The target is a DUF4864 domain-containing protein from Gammaproteobacteria, and the binder is a minibinder of 79 residues. All structures and binding effects here are inferred by computation; none has been observed in an experiment.

Target sequence: MRWLLCLLLGVSSVSSGYDKTPSPNFSPTDVVEIILGGMANNDSPTPDAGLQQAFQFASPSNKRATGPFWHFKAIVKQPEYAPLINHASRTLGEPRFRGNNNTVAVPLVVVGTNGEVAGYLWSLSRQIGGDHIDSWMTDSVVRIPLGSKLNAL

Starting binder sequence: QKKEQIDYLMIIIKLLEKLMKKFEKFVEKEKKEIKKKKGLDDKEKKELLKELEKQEKEFTKQIRKQIEEVKKKIYKLLQ

Predicted starting complex, target first:
Amino acid sequence: MRWLLCLLLGVSSVSSGYDKTPSPNFSPTDVVEIILGGMANNDSPTPDAGLQQAFQFASPSNKRATGPFWHFKAIVKQPEYAPLINHASRTLGEPRFRGNNNTVAVPLVVVGTNGEVAGYLWSLSRQIGGDHIDSWMTDSVVRIPLGSKLNAL
Amino acid sequence: QKKEQIDYLMIIIKLLEKLMKKFEKFVEKEKKEIKKKKGLDDKEKKELLKELEKQEKEFTKQIRKQIEEVKKKIYKLLQ
Repeated sequence: MRWLLCLLLGVSSVSSGYDKTPSPNFSPTDVVEIILGGMANNDSPTPDAGLQQAFQFASPSNKRATGPFWHFKAIVKQPEYAPLINHASRTLGEPRFRGNNNTVAVPLVVVGTNGEVAGYLWSLSRQIGGDHIDSWMTDSVVRIPLGSKLNAL
Repeated sequence: QKKEQIDYLMIIIKLLEKLMKKFEKFVEKEKKEIKKKKGLDDKEKKELLKELEKQEKEFTKQIRKQIEEVKKKIYKLLQ
């Protein structure tokens, strides 16, 4: 299994910045790709750098629910979200904006390093104030199909 | 709200189907490479092809199961 998945999926070596912060210049898809690019190479250049990049884009409401960073790391490392860490491949679907255009969901599928296939719904909001006004930030990530319960990341 | 959730779930199904199709094409390519490989006898080629088919079956079974679970969620929302 493992050797075929490595050959099929290749190396997830897509270049991504680990030092990016929320900016009005990023679309919702850009934000999700920045985060997932970091998580695909989670321990480069330093351990959990990818998770740090993901937390940088967590909205204030998400940070209140999942923070501080050590708690956020523990959540993502649980079986429900672990396929995101060092995933071998990903495919993003079209963003779906909600009626007021300040919220959006990006459906996606990853193949984890062990071959586990995991679907997610990545929800973002455009900040209307604060330090990152007009920037898209992550509000929640829900795994699809869910196991026995719903957990927001 | 239900309509939006169904839309997201339908997109997830489409992505899962695309992934399964991509993997099937990859496996067909790998079967051809195994058959052409120099330095392997017929027994060795047969064993590699058998393992490849086993891995394809396991991967596609996982994806089909997830598609069915997503469909169940859609059916619940339509009720």

The starting design lays two helices across the target. On helix 1, the binder's E4 and D7 form salt bridges with the target's R98 and R96. Further along come I11, I12, L15, L16 and L19, a nonpolar stripe facing target residues such as P107, L108, V109 and V111, and then F26, which reaches the target's L8. On helix 2, Q55 hydrogen-bonds to the backbone of the target's M1, F59 lies against V111 and V117, and Q62 and Q66 hydrogen-bond to the backbone around V117. E69, V70 and K73 finish the helix beside P145. Each candidate below is compared with the parent, the best design so far. Try to guess each result from the substitutions before reading on.

## Candidate 1: I11F and F23Y

For binding to the target, I11F with F23Y is predicted to be strongly detrimental. In the parent, the binder's I11 sits against the target's R96 and P107, while F23 only grazes L5. The candidate has no reliable modelled pose, so its new contacts cannot be read. One possible reason is that phenylalanine's larger ring is hard to fit at position 11, but the pair was tested together. The parent is unchanged.

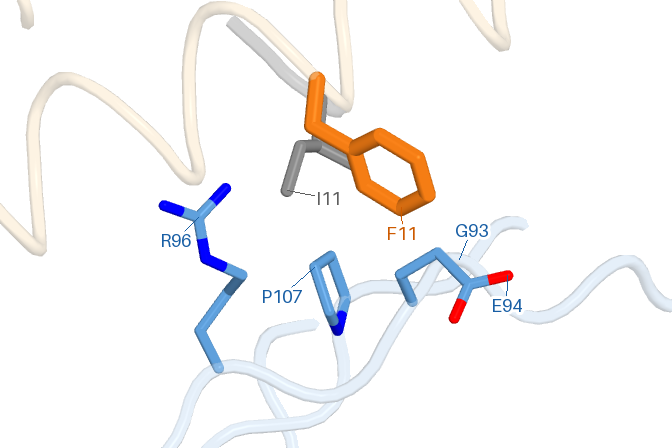
Close-up of I11F, laid onto the earlier design's pose, with the old side chain in gray, the new one in orange and the target's G93, E94, R96 and P107 in blue. In every panel, a dashed line is a polar contact in that particular model; the text goes by what most predictions agree on, which may be fewer bonds.

## Candidate 2: E4D and F26L

Should E4D and F26L be adopted, the target is predicted to be held more tightly. At position 4 the shorter aspartate loses the salt bridge with the target's R98 and keeps only a light touch. At position 26, leucine meets the target's L7 and L8, where phenylalanine met L8 alone. The binder's F23 also gains contact with L4. The better nonpolar fit around L26 may be what helps, though the pair is not separated. Both substitutions carry forward.

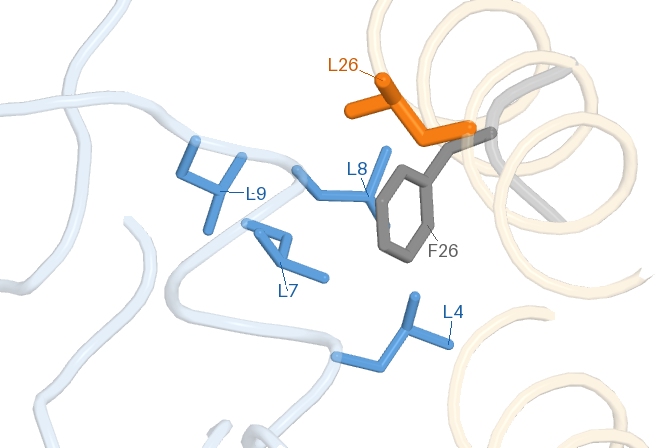
Close-up of F26L with the target's L4, L7, L8 and L9.

## Candidate 3: Y8V and E30G

The Y8V and E30G change seems to do nothing for predicted binding. The binder's Y8 touches the target's R96, A105 and L121; V8 keeps only L121. E30 rests on L7, whereas G30 has just a faint contact with L8. The pose shifts, and D4 now forms a salt bridge with R96 while L9 loses I144. Contacts won and lost may roughly cancel. The parent stays, with Y8 and E30.

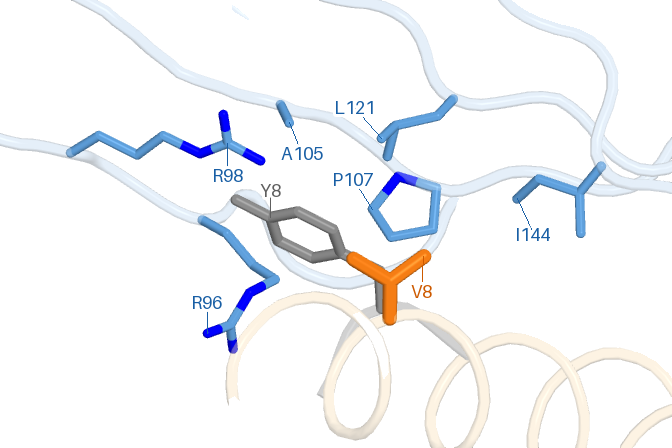
Close-up of Y8V with the target's R96, R98, A105, P107, L121 and I144.

## Candidate 4: F59L and Q62L

For binding to the target, F59L with Q62L is predicted to be strongly detrimental. In the parent, the binder's F59 covers the target's V111 and V117, and Q62 hydrogen-bonds to the backbone of G115 and V117 while lying against E116. The candidate gives no reliable pose. Leucine has no polar group with which to replace glutamine's hydrogen bonds, a plausible cause, but F59L could share the blame. Neither substitution is kept.

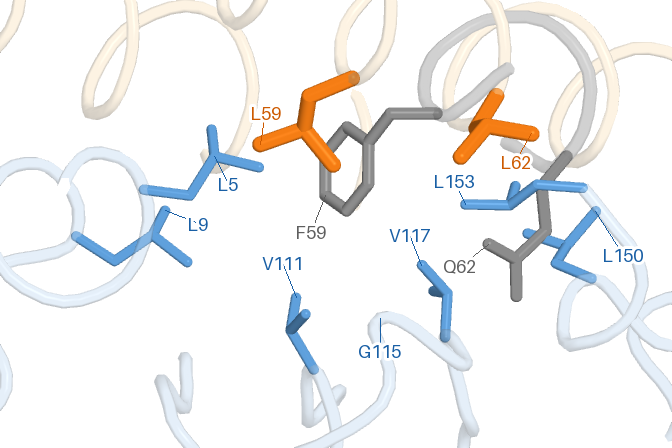
Close-up of F59L and Q62L with the target's L5, L9, V111, G115, V117, L150 and L153.

## Candidate 5: E30I and Q62M

Should E30I and Q62M be adopted, the target is predicted to be held much more weakly. The binder's M62 only skims the target's G115 and V117, and both of Q62's hydrogen bonds are gone. I30 finds no steady contact, where E30 touched L7. Elsewhere E58 gains a salt bridge with R2, but Q66 loses its hydrogen bond to the backbone of V117. The loss of polar pairing at position 62 again looks like a likely factor. The parent stands.

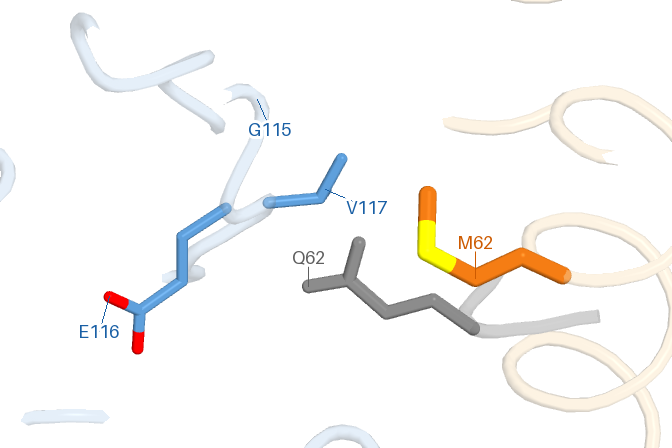
Close-up of Q62M with the target's G115, E116 and V117.

## Candidate 6: L26Q and Q62L

The L26Q and Q62L change seems to hurt predicted binding badly. The binder's Q26 keeps only a trace of contact with the target's L7, and L62 only a trace with V117. L19 and Q66 also let go of V117. Two polarity mismatches could be at work: a polar side chain among leucines, and a nonpolar one facing exposed backbone. This is the third candidate to replace Q62 with a nonpolar residue, each time with a different partner and each time with a large predicted loss. The parent keeps L26 and Q62.

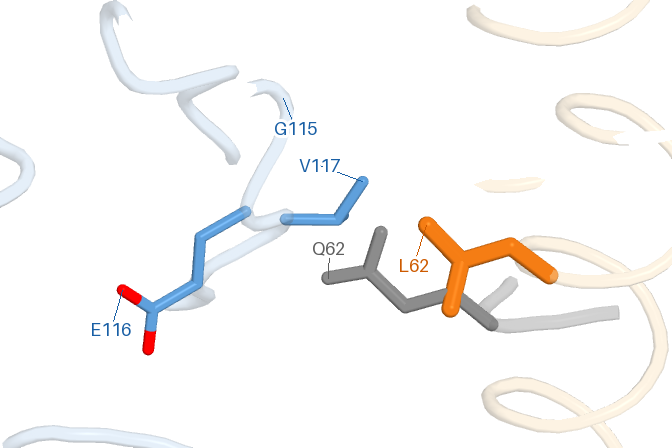
Close-up of Q62L with the target's G115, E116 and V117.

## Candidate 7: L9F and F23Y

For binding to the target, L9F with F23Y is predicted to be neutral. The binder's F9 stays against the target's I144, as L9 did; both side chains are nonpolar, which may be why the swap is tolerated. Y23 loses steady contact with L4 and L8, while Q55 gains a hydrogen bond to the backbone of L4. F23Y was also in candidate 1, so its easy passage here shifts some suspicion there towards I11F. The parent is unchanged.

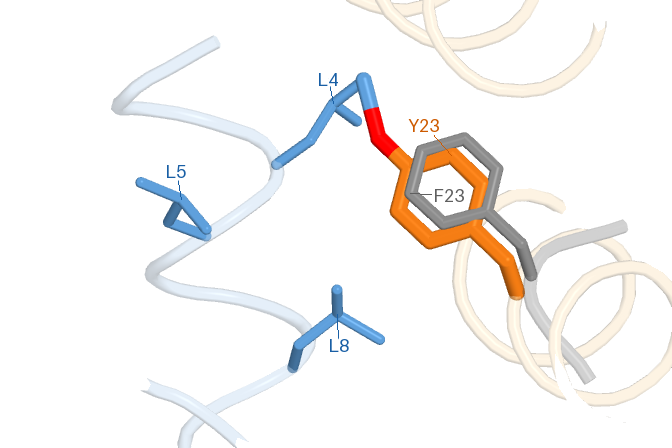
Close-up of F23Y with the target's L4, L5 and L8.

## Candidate 8: L9S and K73R

Should L9S and K73R be adopted, the target is predicted to be held much more weakly. The binder's S9 has no steady contact, where L9 covered the target's I144. K73 hydrogen-bonds to the backbone of P145 and lies against that residue; R73 merely brushes L146. Serine is small and polar, so it probably cannot fill leucine's place, but the loss at position 73 may matter too. Neither substitution goes forward.

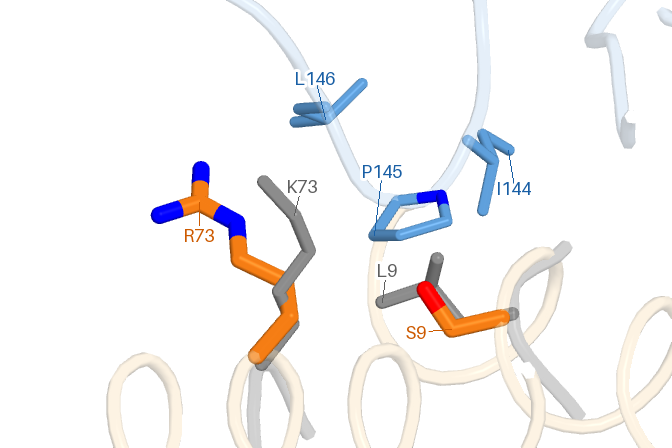
Close-up of K73R and L9S with the target's I144, P145 and L146.

## Candidate 9: L9N and V70T

The L9N and V70T change seems to hurt predicted binding badly. In the parent, the binder's L9 meets the target's I144 and V70 meets P145. Here no reliable pose emerges, so there are no new contacts to interpret. Both substitutions put polar groups where nonpolar side chains had been, a reasonable suspect, though the two effects cannot be divided. The parent retains L9 and V70.

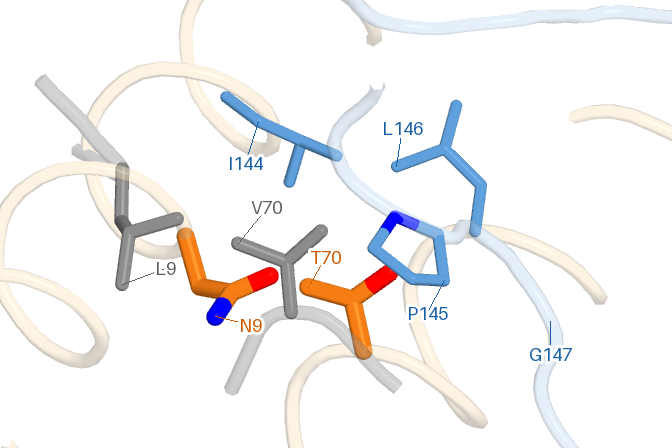
Close-up of V70T and L9N with the target's I144, P145, L146 and G147.

## Candidate 10: F59M and I63T

For binding to the target, F59M with I63T is predicted to be neutral. The binder's M59 still lies against the target's V111 and V117, just as F59 did. Position 63 has only marginal contact with V117 before and after. Methionine is long and nonpolar, which may let it stand in for the ring. Around them, Q55 gains a hydrogen bond to the backbone of L4, while F23 and L52 lose contact with that residue. The parent remains as it was.

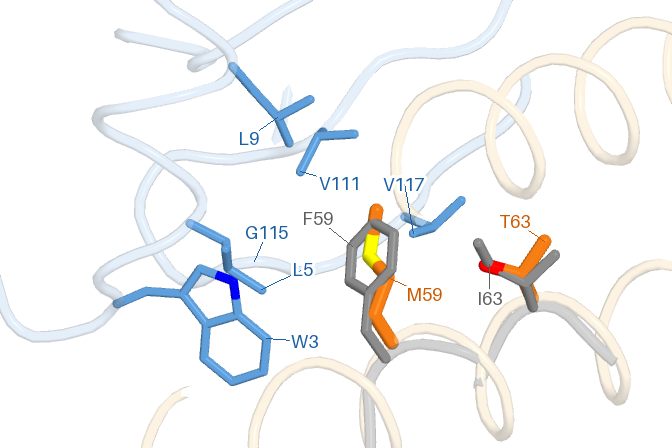
Close-up of F59M and I63T with the target's W3, L5, L9, V111, G115 and V117.

## Candidate 11: L15D and L26V

Should L15D and L26V be adopted, the target is predicted to be held much more weakly. The binder's L15 sits in the middle of helix 1's nonpolar stripe, touching the target's L92, G93, L108 and V109. The candidate has no reliable pose. A negative charge placed among these mostly nonpolar neighbours is the likeliest trouble, although L26V also trims a side chain that meets L7 and L8. The parent keeps both leucines.

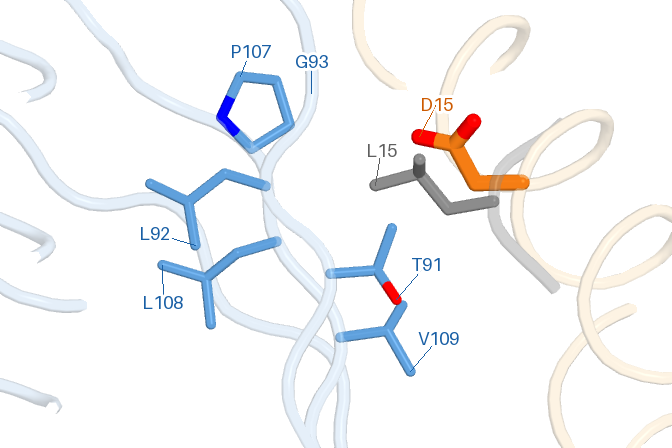
Close-up of L15D, laid onto the earlier design's pose, with the target's T91, L92, G93, P107, L108 and V109.

## Candidate 12: F23H and E30M

The F23H and E30M change seems to hurt predicted binding. The binder's H23 has no steady contact, where F23 touched the target's L4 and L8, and M30 swaps E30's contact with L7 for a slight one with L4. Lost contact at position 23 is not a sufficient explanation, since Y23 lost it too in candidate 7 without a predicted penalty. The contacts leave the cause open. The parent holds.

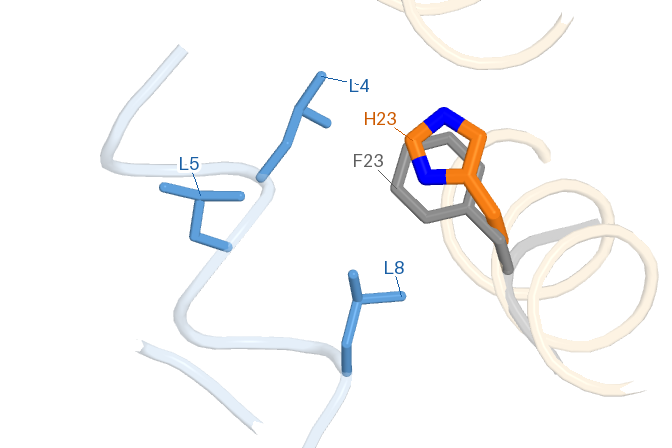
Close-up of F23H with the target's L4, L5 and L8.

## Candidate 13: Q66Y and K73Q

For binding to the target, Q66Y with K73Q is predicted to be beneficial. The binder's Q66 touches the target's V117 and hydrogen-bonds to its backbone. Y66 keeps the touch, adds L146, and hydrogen-bonds to the backbone of S148 instead. Q73 preserves K73's hydrogen bond to the backbone of P145. Tyrosine combines a broad ring with a polar hydroxyl, which may suit this mixed surface. Surprisingly, Q62 loses both its hydrogen bonds in this pose, so they are not indispensable in every context. Both substitutions join the parent.

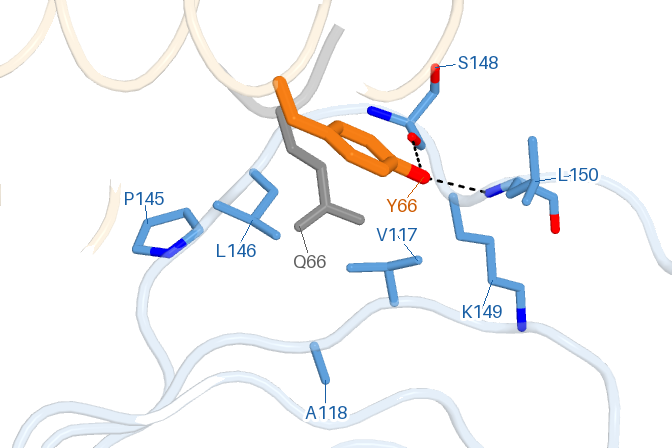
Close-up of Q66Y with the target's V117, A118, P145, L146, S148, K149 and L150.

## Candidate 14: Y8D and L48D

Should Y8D and L48D be adopted, the target is predicted to be held more tightly. The binder's Y8 lies against the target's R96, A105, P107 and L121. D8 keeps L121 and forms salt bridges with R96 and R98. L48 has only a glancing contact with W3, whereas D48 lies against W3 and forms a salt bridge with R2. Opposite charges meeting at both sites offer a natural explanation, with the credit shared. Both aspartates carry forward.

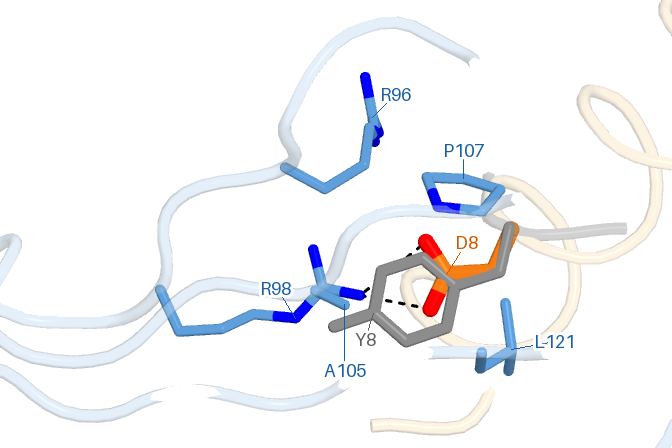
Close-up of Y8D with the target's R96, R98, A105, P107 and L121.

## Candidate 15: Q55E and Y66R

The Q55E and Y66R change seems to do nothing for predicted binding. The binder's E55 keeps Q55's hydrogen bonds to the backbone of the target's M1, R2, W3 and L4. R66 gives up Y66's contacts with A118, G119 and I144, hydrogen-bonds to the backbone of V117, and comes near the like-charged R143. E51 gains a salt bridge with R2, which may offset some of that loss. The parent keeps Q55 and Y66.

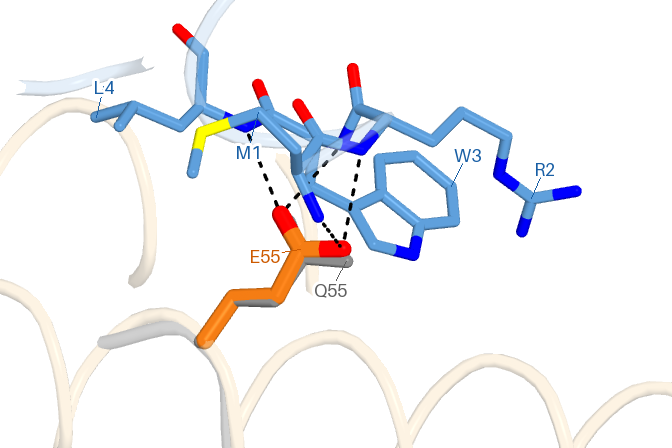
Close-up of Q55E with the target's M1, R2, W3 and L4.

## Candidate 16: I12L and L19M

For binding to the target, I12L with L19M is predicted to be strongly detrimental. The binder's I12 touches the target's P107, L121 and I144; L12 keeps I144 but turns to V109 and G119. M19 stays on V111, trading V117 for V109. Every side chain involved is nonpolar, so polarity is no guide. Contact is rearranged more than lost, and it does not explain so large a predicted drop. The parent is retained.

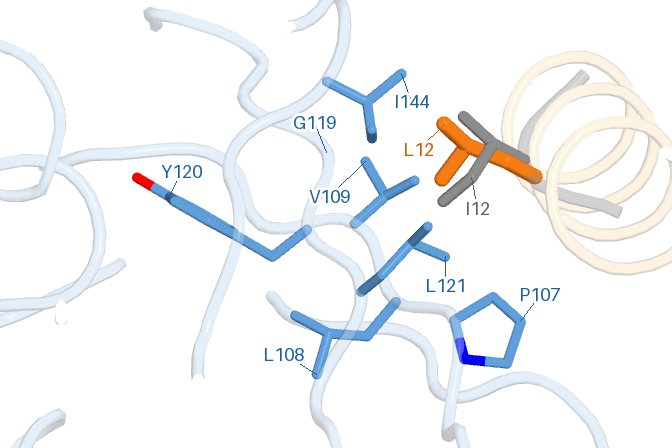
Close-up of I12L with the target's P107, L108, V109, G119, Y120, L121 and I144.

## Candidate 17: Q55R and I63V

Should Q55R and I63V be adopted, the target is predicted to be held equally tightly. That is unexpected from the contacts: the binder's R55 loses all of Q55's hydrogen bonds to the target's backbone, keeps only M1, and sits near the like-charged R2. D48 loses its salt bridge with R2, and V63 barely reaches V117. L26 gains L8, but that small gain does not clearly explain the balance. The parent remains.

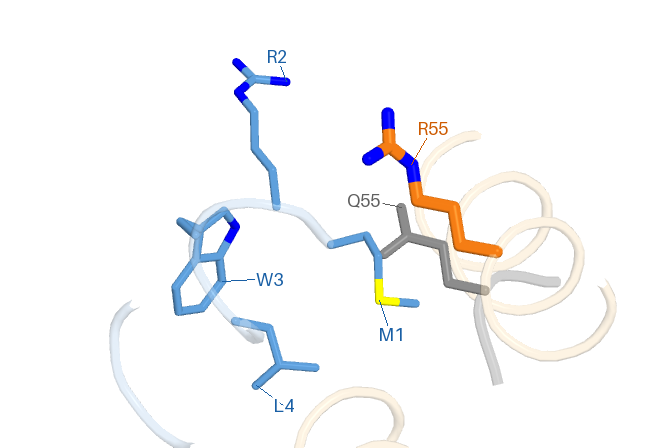
Close-up of Q55R with the target's M1, R2, W3 and L4.

## The final design

The best design is the parent set by candidate 14, carrying E4D, Y8D, F26L, L48D, Q66Y and K73Q. It is predicted to bind far better than the start, with a confident modelled interface.

Final binder sequence: QKKDQIDDLMIIIKLLEKLMKKFEKLVEKEKKEIKKKKGLDDKEKKEDLKELEKQEKEFTKQIRKYIEEVKKQIYKLLQ

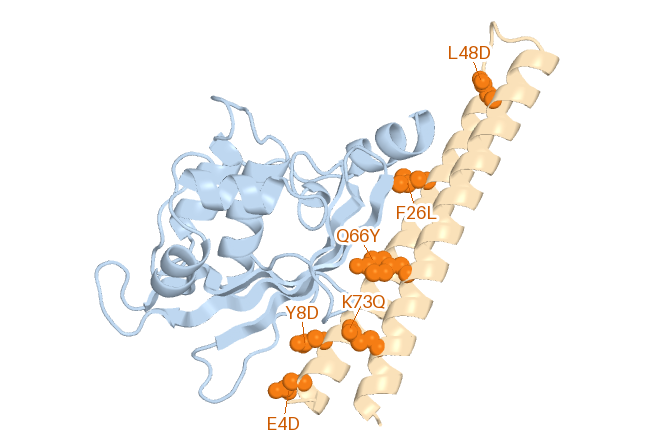
The whole final complex, with the target in pale blue, the binder in pale orange and the side chains that differ from the start as orange spheres.

## What this target wants from a binder

The predictions favor acidic side chains at the start of helix 1, where the binder's D4, D7 and D8 face the target's R96 and R98. D48 plays a similar part opposite R2. Y8D and L48D arrived together, so their separate worth is unknown.

Along the middle of helix 1, the predictions favor nonpolar side chains. Position 9 accepts leucine or phenylalanine, while serine and asparagine both appear in pairs with large predicted losses. I11, I12, L15 and L19 are best left alone: even nonpolar replacements at 11, 12 and 19 sat in failing pairs, as did aspartate at 15. Leucine suits position 26 beside the target's L7 and L8.

On helix 2, glutamine is the safest choice at position 62, and a nonpolar residue there is the most consistent warning, always with a partner substitution present. Position 59 takes phenylalanine or methionine. Tyrosine at 66 and glutamine at 73 came in together with a predicted gain, yet arginine at 66 was later neutral alongside Q55E. Position 55 looks forgiving, with glutamate and arginine both neutral in their pairs.

Above all, the predictions favor matching character to place: acids facing the arginines, nonpolar side chains along the central stripe, and polar groups where the target's backbone can be reached.